# Fitting a Helical Minibinder to an ADF-H Domain

A surface that mixes exposed hydrocarbon with polar and charged groups sets a binder two tasks: covering the nonpolar atoms, and supplying partners for polar groups that lose their water. The target here, an ADF-H domain-containing protein from Euthyneura, presented such a surface across a helix, a strand and neighboring charged residues.

Target sequence: MASGVKVADDTVELYKAMKLRKTNNRYLIMYIDQTDGLIKVEYTKERDDSISQEEEFKEFLDRLPSDVGRYCIVDLTIPQKNGALKDIMFLITWCPSGATTKSHIMYTTSKKALTDKIREGMTDIQANDLSDLDYRDLLDRGCK

Starting minibinder, 64 residues: QKEKEKAFLERRAIVMNNFFDNYNYKIKKAERKGKSREEIIEYFSKLYKELQEFFEKEYKAILQ

In silico complex, binder last:
């Protein structure tokens, strides 16, 4: 056991609801609650058809703290090489350069606990600053 | 004592494997885009030093 961190039951349920399309979420932001050692959802955002997906992604980036880690799930609709549209879920491990070494290690070592519960079918990204989360790059990673 | 040392080695291995995978990914991305690698090397060099200092401190605590 790398860190002893576990995933809160509510977090698993929100992920499942998002994956199974029981909710209309564009993204979830999760954190490690050090008081009880659980990964919990800090924020959810429903899809907003009044703005572009790129604008929604920029709003997501604005919610990322500069000094502490997060785990994020972002669902993007991406054109494939054959012209079909596909919904790709990205699992983002946010380890910003402004965070402490302890925070970096905690989020790195706790990721397996998260992926053992929720990773099915997601494209994995680790980001250390916003330049690692370029919208066009994510479209390229999800285009097969 | 042996359980603590085993857990430490597993944690260090996870962190350092992640470190090198992330470094290699960013270096290859910079090469694809024709961008300089200097800032990436500087960041990961600093992070490497911080990680080694953190793990050295944790290991010493286990030996006590």
């Amino acid at each position: 056991m790398a860190s002893g961190v576990k995933v809160a039951d509510d977090t698993v349920e929100l992920y499942k609801a998002m994956k199974l399309r029981k909710t209309n979420n564009r993204y979830l932001i999760m954190y490690i609650d050090q008081t009880d050692g659980l990964i919990k959802v800090e924020y959810t955002k429903e899809r907003d058809d009044s703005i572009s997906q790129e604008e929604e992604f920029k709003e997501f980036l604005d919610r990322l703290p500069s000094d502490v880690g997060r785990y994020c799930i972002v669902d993007l609709t991406i054109p494939q090489k054959n012209g079909a549209l596909k919904d790709i879920m990205f699992l983002i491990t946010w380890c910003p350069s402004g965070a402490t070494t302890k925070s970096h290690i905690m989020y790195t070592t706790s990721k397996k606990a998260l992926t053992d519960k929720i990773r099915e079918g997601m494209t994995d990204i680790q980001a250390n600053d916003l330049s690692d989360l370029d919208y066009r790059d994510l479209l390229d990673r999800g285009c097969k | 004592q042996k359980e603590k040392e085993k857990a430490f080695l597993e944690r260090r291995a996870i962190v350092m494997n992640n470190f090198f995978d992330n470094y290699n990914y960013k270096i290859k991305k910079a090469e694809r885009k024709g961008k300089s690698r200097e800032e990436i090397i500087e960041y990961f060099s600093k992070l490497y030093k911080e990680l080694q200092e953190f793990f050295e401190k944790e290991y010493k605590a286990i030996l006590q």

All structures were computed, and every verdict on binding was a prediction drawn from a modeled interface rather than a measurement.

Initially, binder Val15, Leu51, Phe54 and Phe55 gathered around target Ile105. Binder Asn18 and Asn22 hydrogen-bonded to target Gln126 and Asn128, respectively, while binder Lys26 paired with target Asp132, and binder Lys29 and Lys33 with target Asp137. Each round mutated the baseline, meaning the best binder so far.

## Against the target helix

Round 1 combined valine 15 to isoleucine with tyrosine 43 to leucine. Once both were introduced, the predicted interaction weakened. On the binder's first helix, Val15 had rested against target Ile105 and Thr108, whereas Ile15 met Thr109 in a shifted pose. On the second, Leu43 kept the tyrosine's contact with target Asn128 but lost Ser97. Binder Asn18 and Lys33 also lost their partners, suggesting a disturbance that spread along the interface.

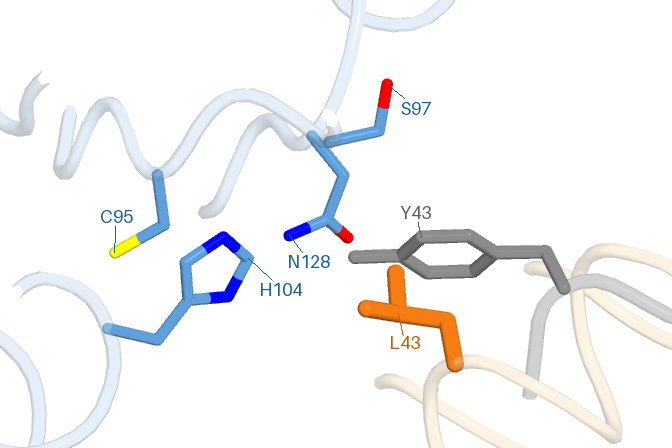
Tyrosine 43 to leucine near target Cys95, Ser97, His104 and Asn128, with the old side chain gray, the new one orange and target residues blue. Throughout, dashed lines are the polar contacts of just the one model drawn; a bond that most other predictions lack is treated as absent in the text.

Round 2 tested valine 15 to isoleucine alone. In predicted binding, it was a large step backward, and no reliable pose emerged. The space beside target Ile105 and Thr108 may have been too tight for an extra carbon. The contacts did not explain why the double mutant had suffered less.

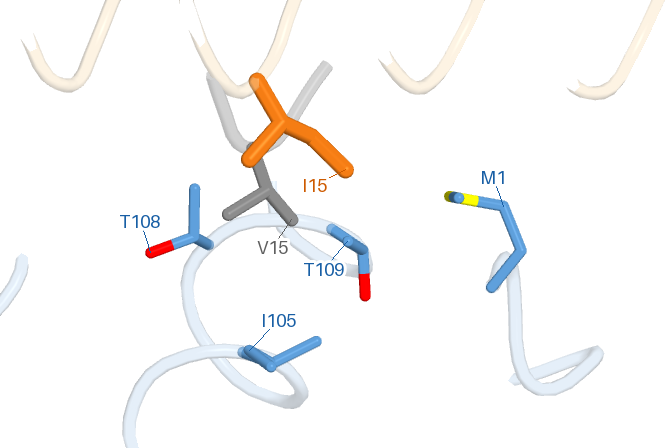
Valine 15 to isoleucine, with target Met1, Ile105, Thr108 and Thr109.

## The charged edge

Round 3 changed lysine 26 to serine, and predicted affinity fell far below the baseline. From the first helix, the lysine had hydrogen-bonded to target Asn128 and formed a salt bridge with Asp132. Short, neutral serine probably could not replace these links, and the binder's placement became uncertain.

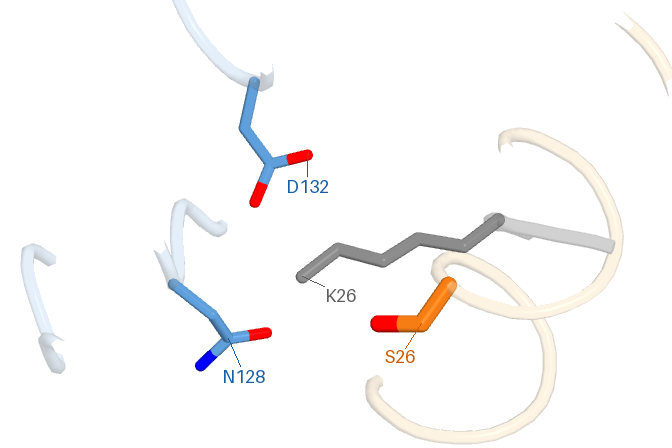
Lysine 26 to serine beside target Asn128 and Asp132.

Once round 4 introduced lysine 26 to glutamate, the modeled interaction weakened sharply, again without a dependable pose. Glutamate would face target Asp132 with a like charge. Since neutral serine also failed, loss of the long, positive side chain was a likelier shared cause than repulsion.

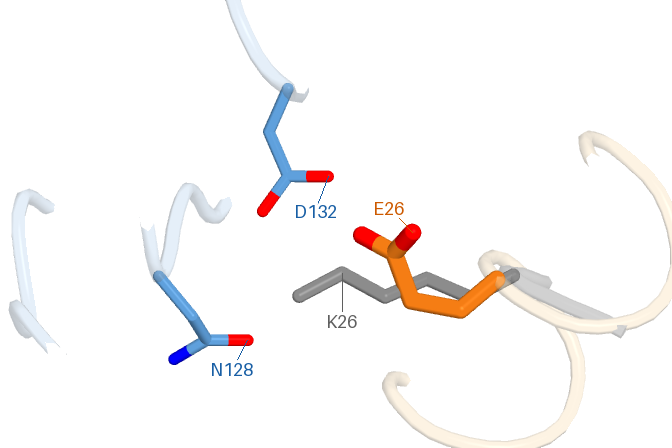
Lysine 26 to glutamate, overlaid on the earlier pose beside target Asn128 and Asp132.

Round 5 paired tyrosine 25 to glutamate with lysine 33 to phenylalanine, a major setback in predicted binding. These first-helix residues had supplied a hydrogen bond to target Arg141 and a salt bridge to target Asp137, respectively. Glutamate might pair with arginine but has less reach than tyrosine, and phenylalanine carries no charge. No trustworthy pose resulted, and neither mutation could be blamed separately.

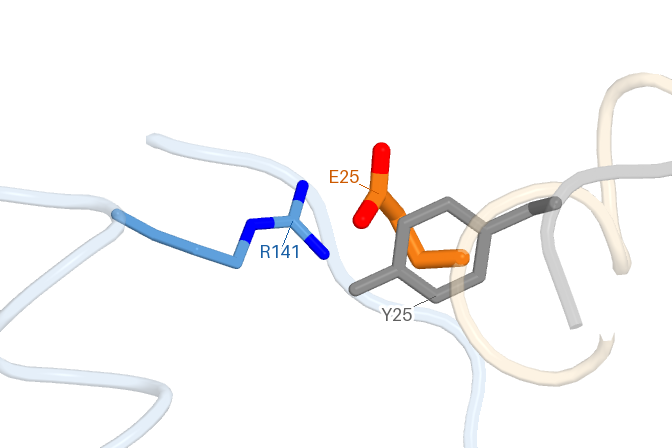
Tyrosine 25 to glutamate, superimposed on the earlier pose with target Arg141.

## The nonpolar patch and its rim

In round 6, leucine 47 to isoleucine left predicted affinity diminished. Leucine, on the second helix, had leaned against target His104. Isoleucine found no lasting contact, and binder Tyr43 lost its packing against target Asn128. Because the two side chains are isomers, the position of the branch apparently mattered.

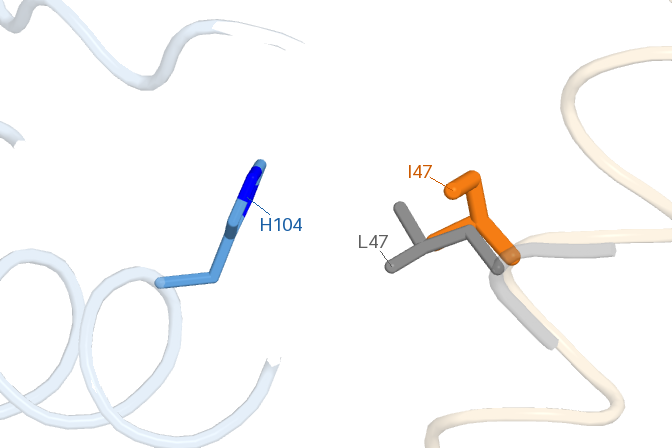
Leucine 47 to isoleucine beside target His104.

Once round 7 introduced phenylalanine 54 to glutamate, the predicted interaction strengthened, and this variant became the baseline. Glutamate lay against target Thr101, Lys102 and Ile105, just as the ring had. Its second-helix neighbor Leu51 gained contact with target Thr101, while binder Asn22 lost contact with target Gln126. Glutamate plausibly suited this rim by offering methylene groups for packing and a negative charge near Lys102, although no salt bridge appeared in this model.

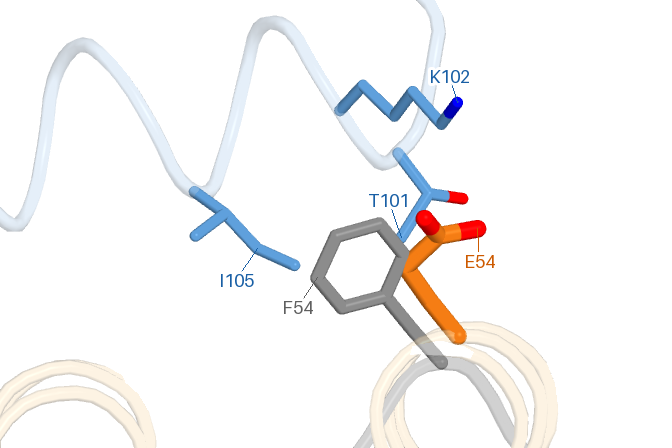
Phenylalanine 54 to glutamate, with target Thr101, Lys102 and Ile105.

Round 8 combined asparagine 18 to lysine with glutamate 50 to isoleucine. In modeled binding, the pair fell far behind the baseline and could not be placed reliably. Binder Asn18 had touched target Thr108 and hydrogen-bonded to Gln126, while binder Glu50 had rested on target Thr101. Lysine may have crowded the first site, or branched isoleucine may have fitted the second poorly.

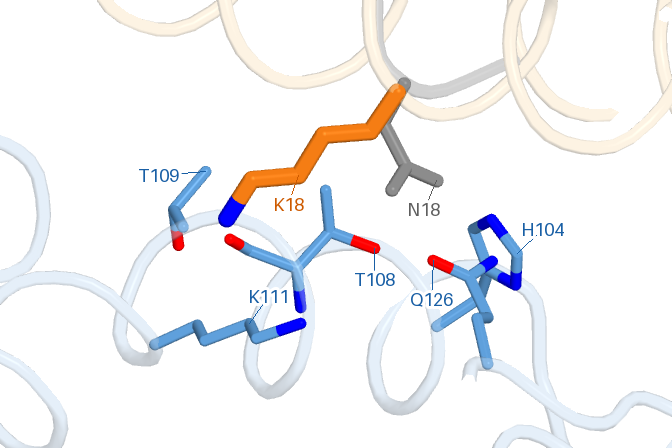
Asparagine 18 to lysine, overlaid on the earlier pose among target His104, Thr108, Thr109, Lys111 and Gln126.

Round 9 brought valine 15 to leucine and tyrosine 43 to leucine, and predicted affinity was greatly diminished. The valine had fitted against target Ile105 and Thr108, the tyrosine against target Ser97 and Asn128, but the variant had no convincing pose. Every enlargement of position 15 had now accompanied a loss, consistent with crowding, though this round did not isolate it.

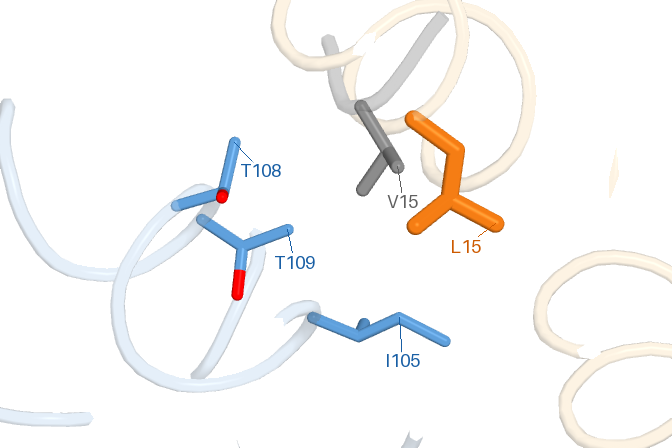
Valine 15 to leucine, placed on the earlier pose with target Ile105, Thr108 and Thr109.

Once round 10 introduced leucine 51 to alanine, the predicted interaction weakened. Leucine had covered target Thr101 and Ile105, which alanine's methyl group only grazed. Other contacts rearranged: binder Phe19 reached target His104, for example, but binder Ile14 left target Thr109 and binder Lys29 lost its bridge to target Asp137. The new contacts apparently could not make up for the losses.

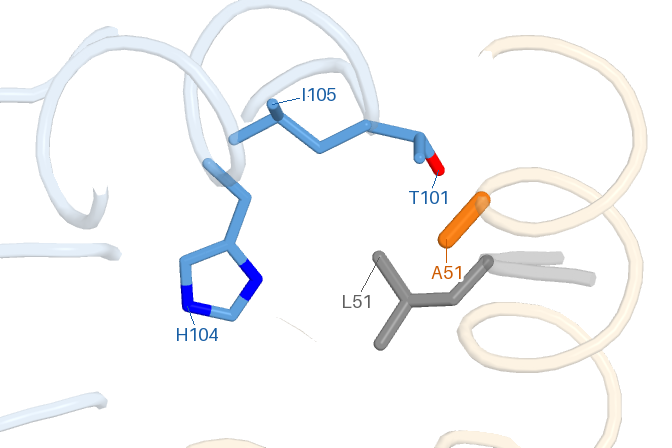
Leucine 51 to alanine, with target Thr101, His104 and Ile105.

## The polar flanks

Round 11, asparagine 18 to serine, was neither a clear gain nor a loss in predicted binding, so asparagine stayed. Serine gave up packing against target Thr108 but kept the hydrogen bond to Gln126, suggesting that a small polar group sufficed. Meanwhile, binder Asn22 touched target Gln126 and binder Glu54 bridged to target Lys102, possibly compensating.

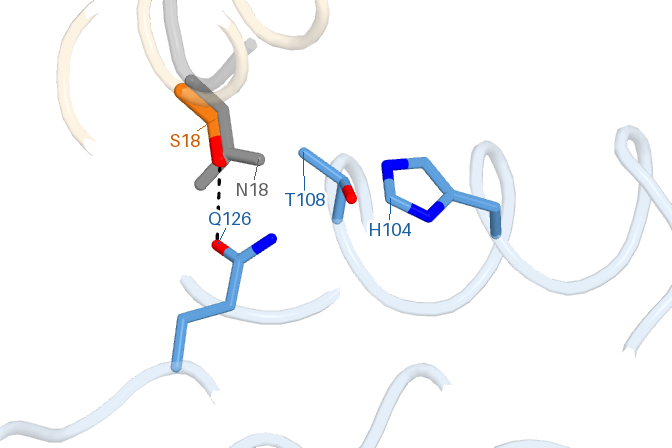
Asparagine 18 to serine near target His104, Thr108 and Gln126.

In round 12, lysine 46 to arginine roughly retained the baseline's predicted affinity and was not adopted. Neither side chain engaged the target steadily from this second-helix position, so exchanging one positive residue for another presumably altered little.

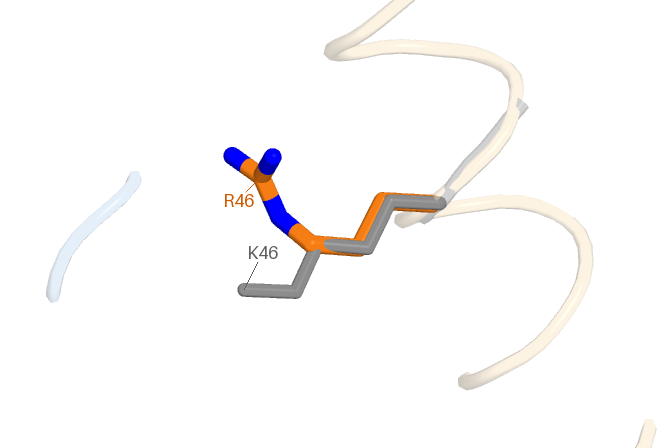
Lysine 46 to arginine, with no target residue near enough to draw.

Once round 13 introduced lysine 29 to arginine and glutamate 50 to arginine, the modeled interaction strengthened, and both entered the baseline. Binder Lys29 had paired with target Asp137, whereas Arg29 bridged both Asp132 and Asp137. Binder Arg50 replaced simple packing against target Thr101 with hydrogen bonds to that residue and to the backbone of Ala99. Arginine's broad guanidinium group can serve several acceptors, which could have helped at either site.

Elsewhere, binder Glu54 gained a salt bridge to target Lys102, and binder Asn22 and Leu47 gained packing, while Val15 and Leu51 lost some. Neither mutation could be credited alone.

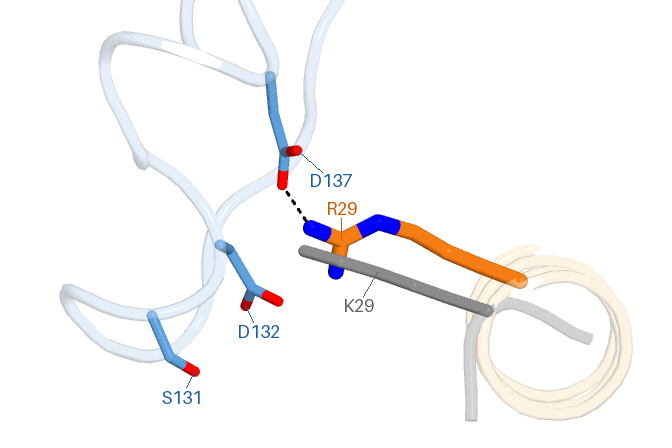
Lysine 29 to arginine, with target Ser131, Asp132 and Asp137.

Round 14 combined isoleucine 14 to leucine with lysine 26 to serine, a large step backward in predicted binding that left the pose unresolved. Binder Ile14 had lain against target Thr109, and binder Lys26 had held target Asn128 and Asp132. The serine mutation had already been very costly alone and could account for this result, leaving the effect of Leu14 unknown.

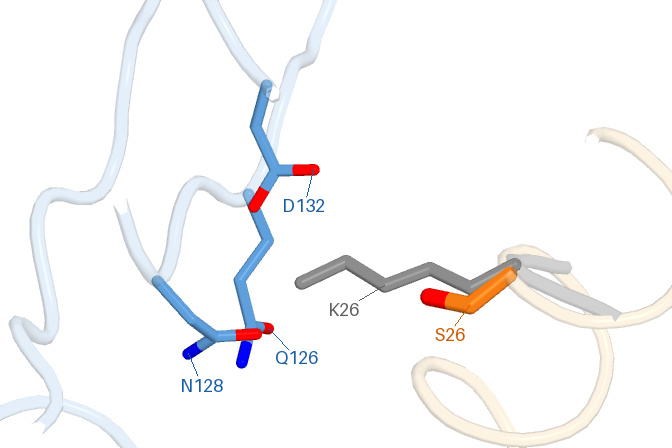
Lysine 26 to serine, overlaid on the earlier pose with target Gln126, Asn128 and Asp132.

Round 15 brought lysine 2 to arginine and asparagine 22 to aspartate. Predicted affinity improved, and both first-helix mutations were carried forward. Position 2 had no persistent target contact before or after. Binder Asn22 had touched target Gln126 while hydrogen-bonding to Asn128, whereas Asp22 directed both interactions to Gln126. Binder Arg11 also lost packing against target Ala2. A carboxylate is a good acceptor for a glutamine amide, a plausible explanation, although aspartate was never tested alone.

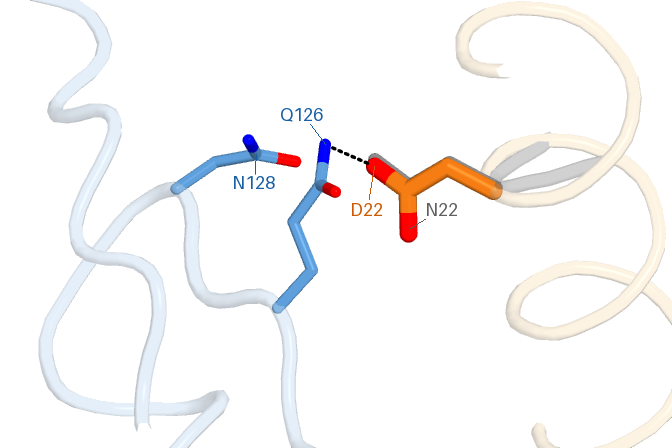
Asparagine 22 to aspartate beside target Gln126 and Asn128.

## The two ends of the target helix

Once round 16 introduced arginine 50 to isoleucine and glutamate 54 to aspartate, the predicted interaction weakened severely, and no credible pose remained. Isoleucine's side chain could not reproduce the hydrogen bonds to target Ala99 and Thr101. Aspartate, one methylene shorter than glutamate, may have fallen short of the packing against target Thr101 and Ile105 and the bridge to Lys102. Either loss could have dominated.

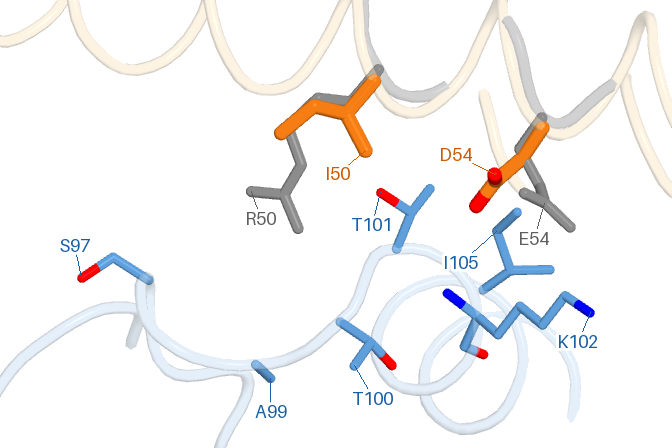
Glutamate 54 to aspartate and arginine 50 to isoleucine, overlaid on the earlier pose near target Ala99, Thr101, Lys102 and Ile105.

Round 17, arginine 11 to methionine, came out about level in predicted binding and was not kept. The first-helix arginine had only brushed target Ala2, Ile105 and Thr109. Flexible, nonpolar methionine settled against Ile105, but that contact apparently offered little net benefit.

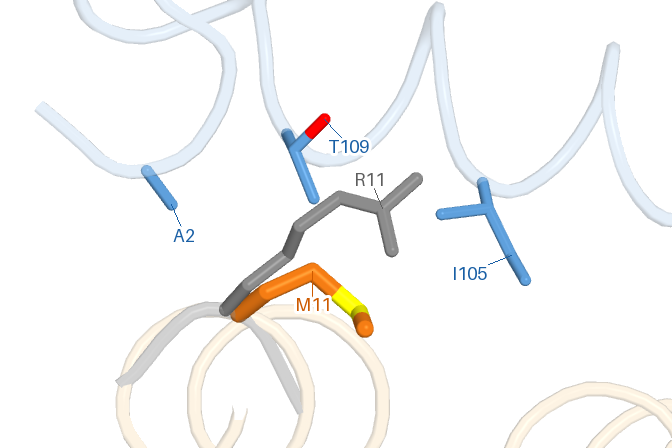
Arginine 11 to methionine, with target Ala2, Ile105 and Thr109.

## The whole interface

The best design came from round 15 and carried Arg2, Asp22, Arg29, Arg50 and Glu54. Its predicted binding was far better than that of the starting design, and its interface was modeled with confidence.

Final sequence: QREKEKAFLERRAIVMNNFFDDYNYKIKRAERKGKSREEIIEYFSKLYKRLQEEFEKEYKAILQ

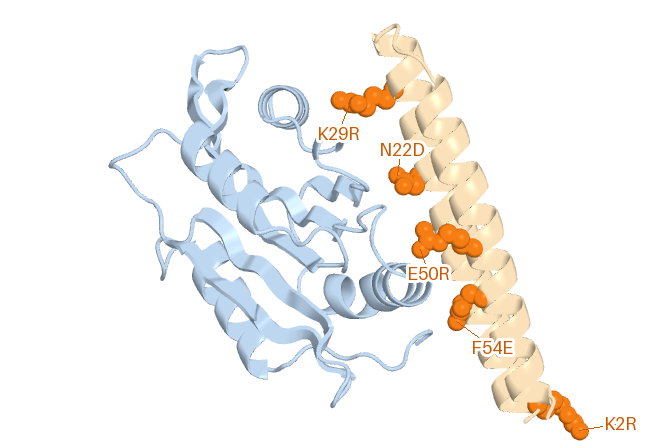
The final complex, with the target pale blue, the binder pale orange and side chains that differ from the start as orange spheres.

Against the target helix, the predictions favored closely fitted nonpolar side chains: binder Val15, Leu51 and Phe55 around target Ile105, binder Leu47 on target His104, and binder Ile14 on target Thr109. At the rim, they preferred glutamate to phenylalanine at binder position 54, beside target Lys102.

Along the polar flanks, they favored binder Lys26 opposite target Asp132 and a small hydrogen-bonding residue at position 18 facing target Gln126. Binder Tyr25 and Lys33 retained their links to target Arg141 and Asp137. Binder Asp22, Arg29 and Arg50 complemented target Gln126, Asp137 and the Ala99 backbone, respectively, though their support came only from paired mutations.

The predictions argued against enlarging binder position 15, moving the branch at 47, shrinking 51, or replacing Lys26 with a short neutral or an acidic residue. Less conclusively, they also disfavored isoleucine at 50, which appeared in two paired variants that both fared very poorly.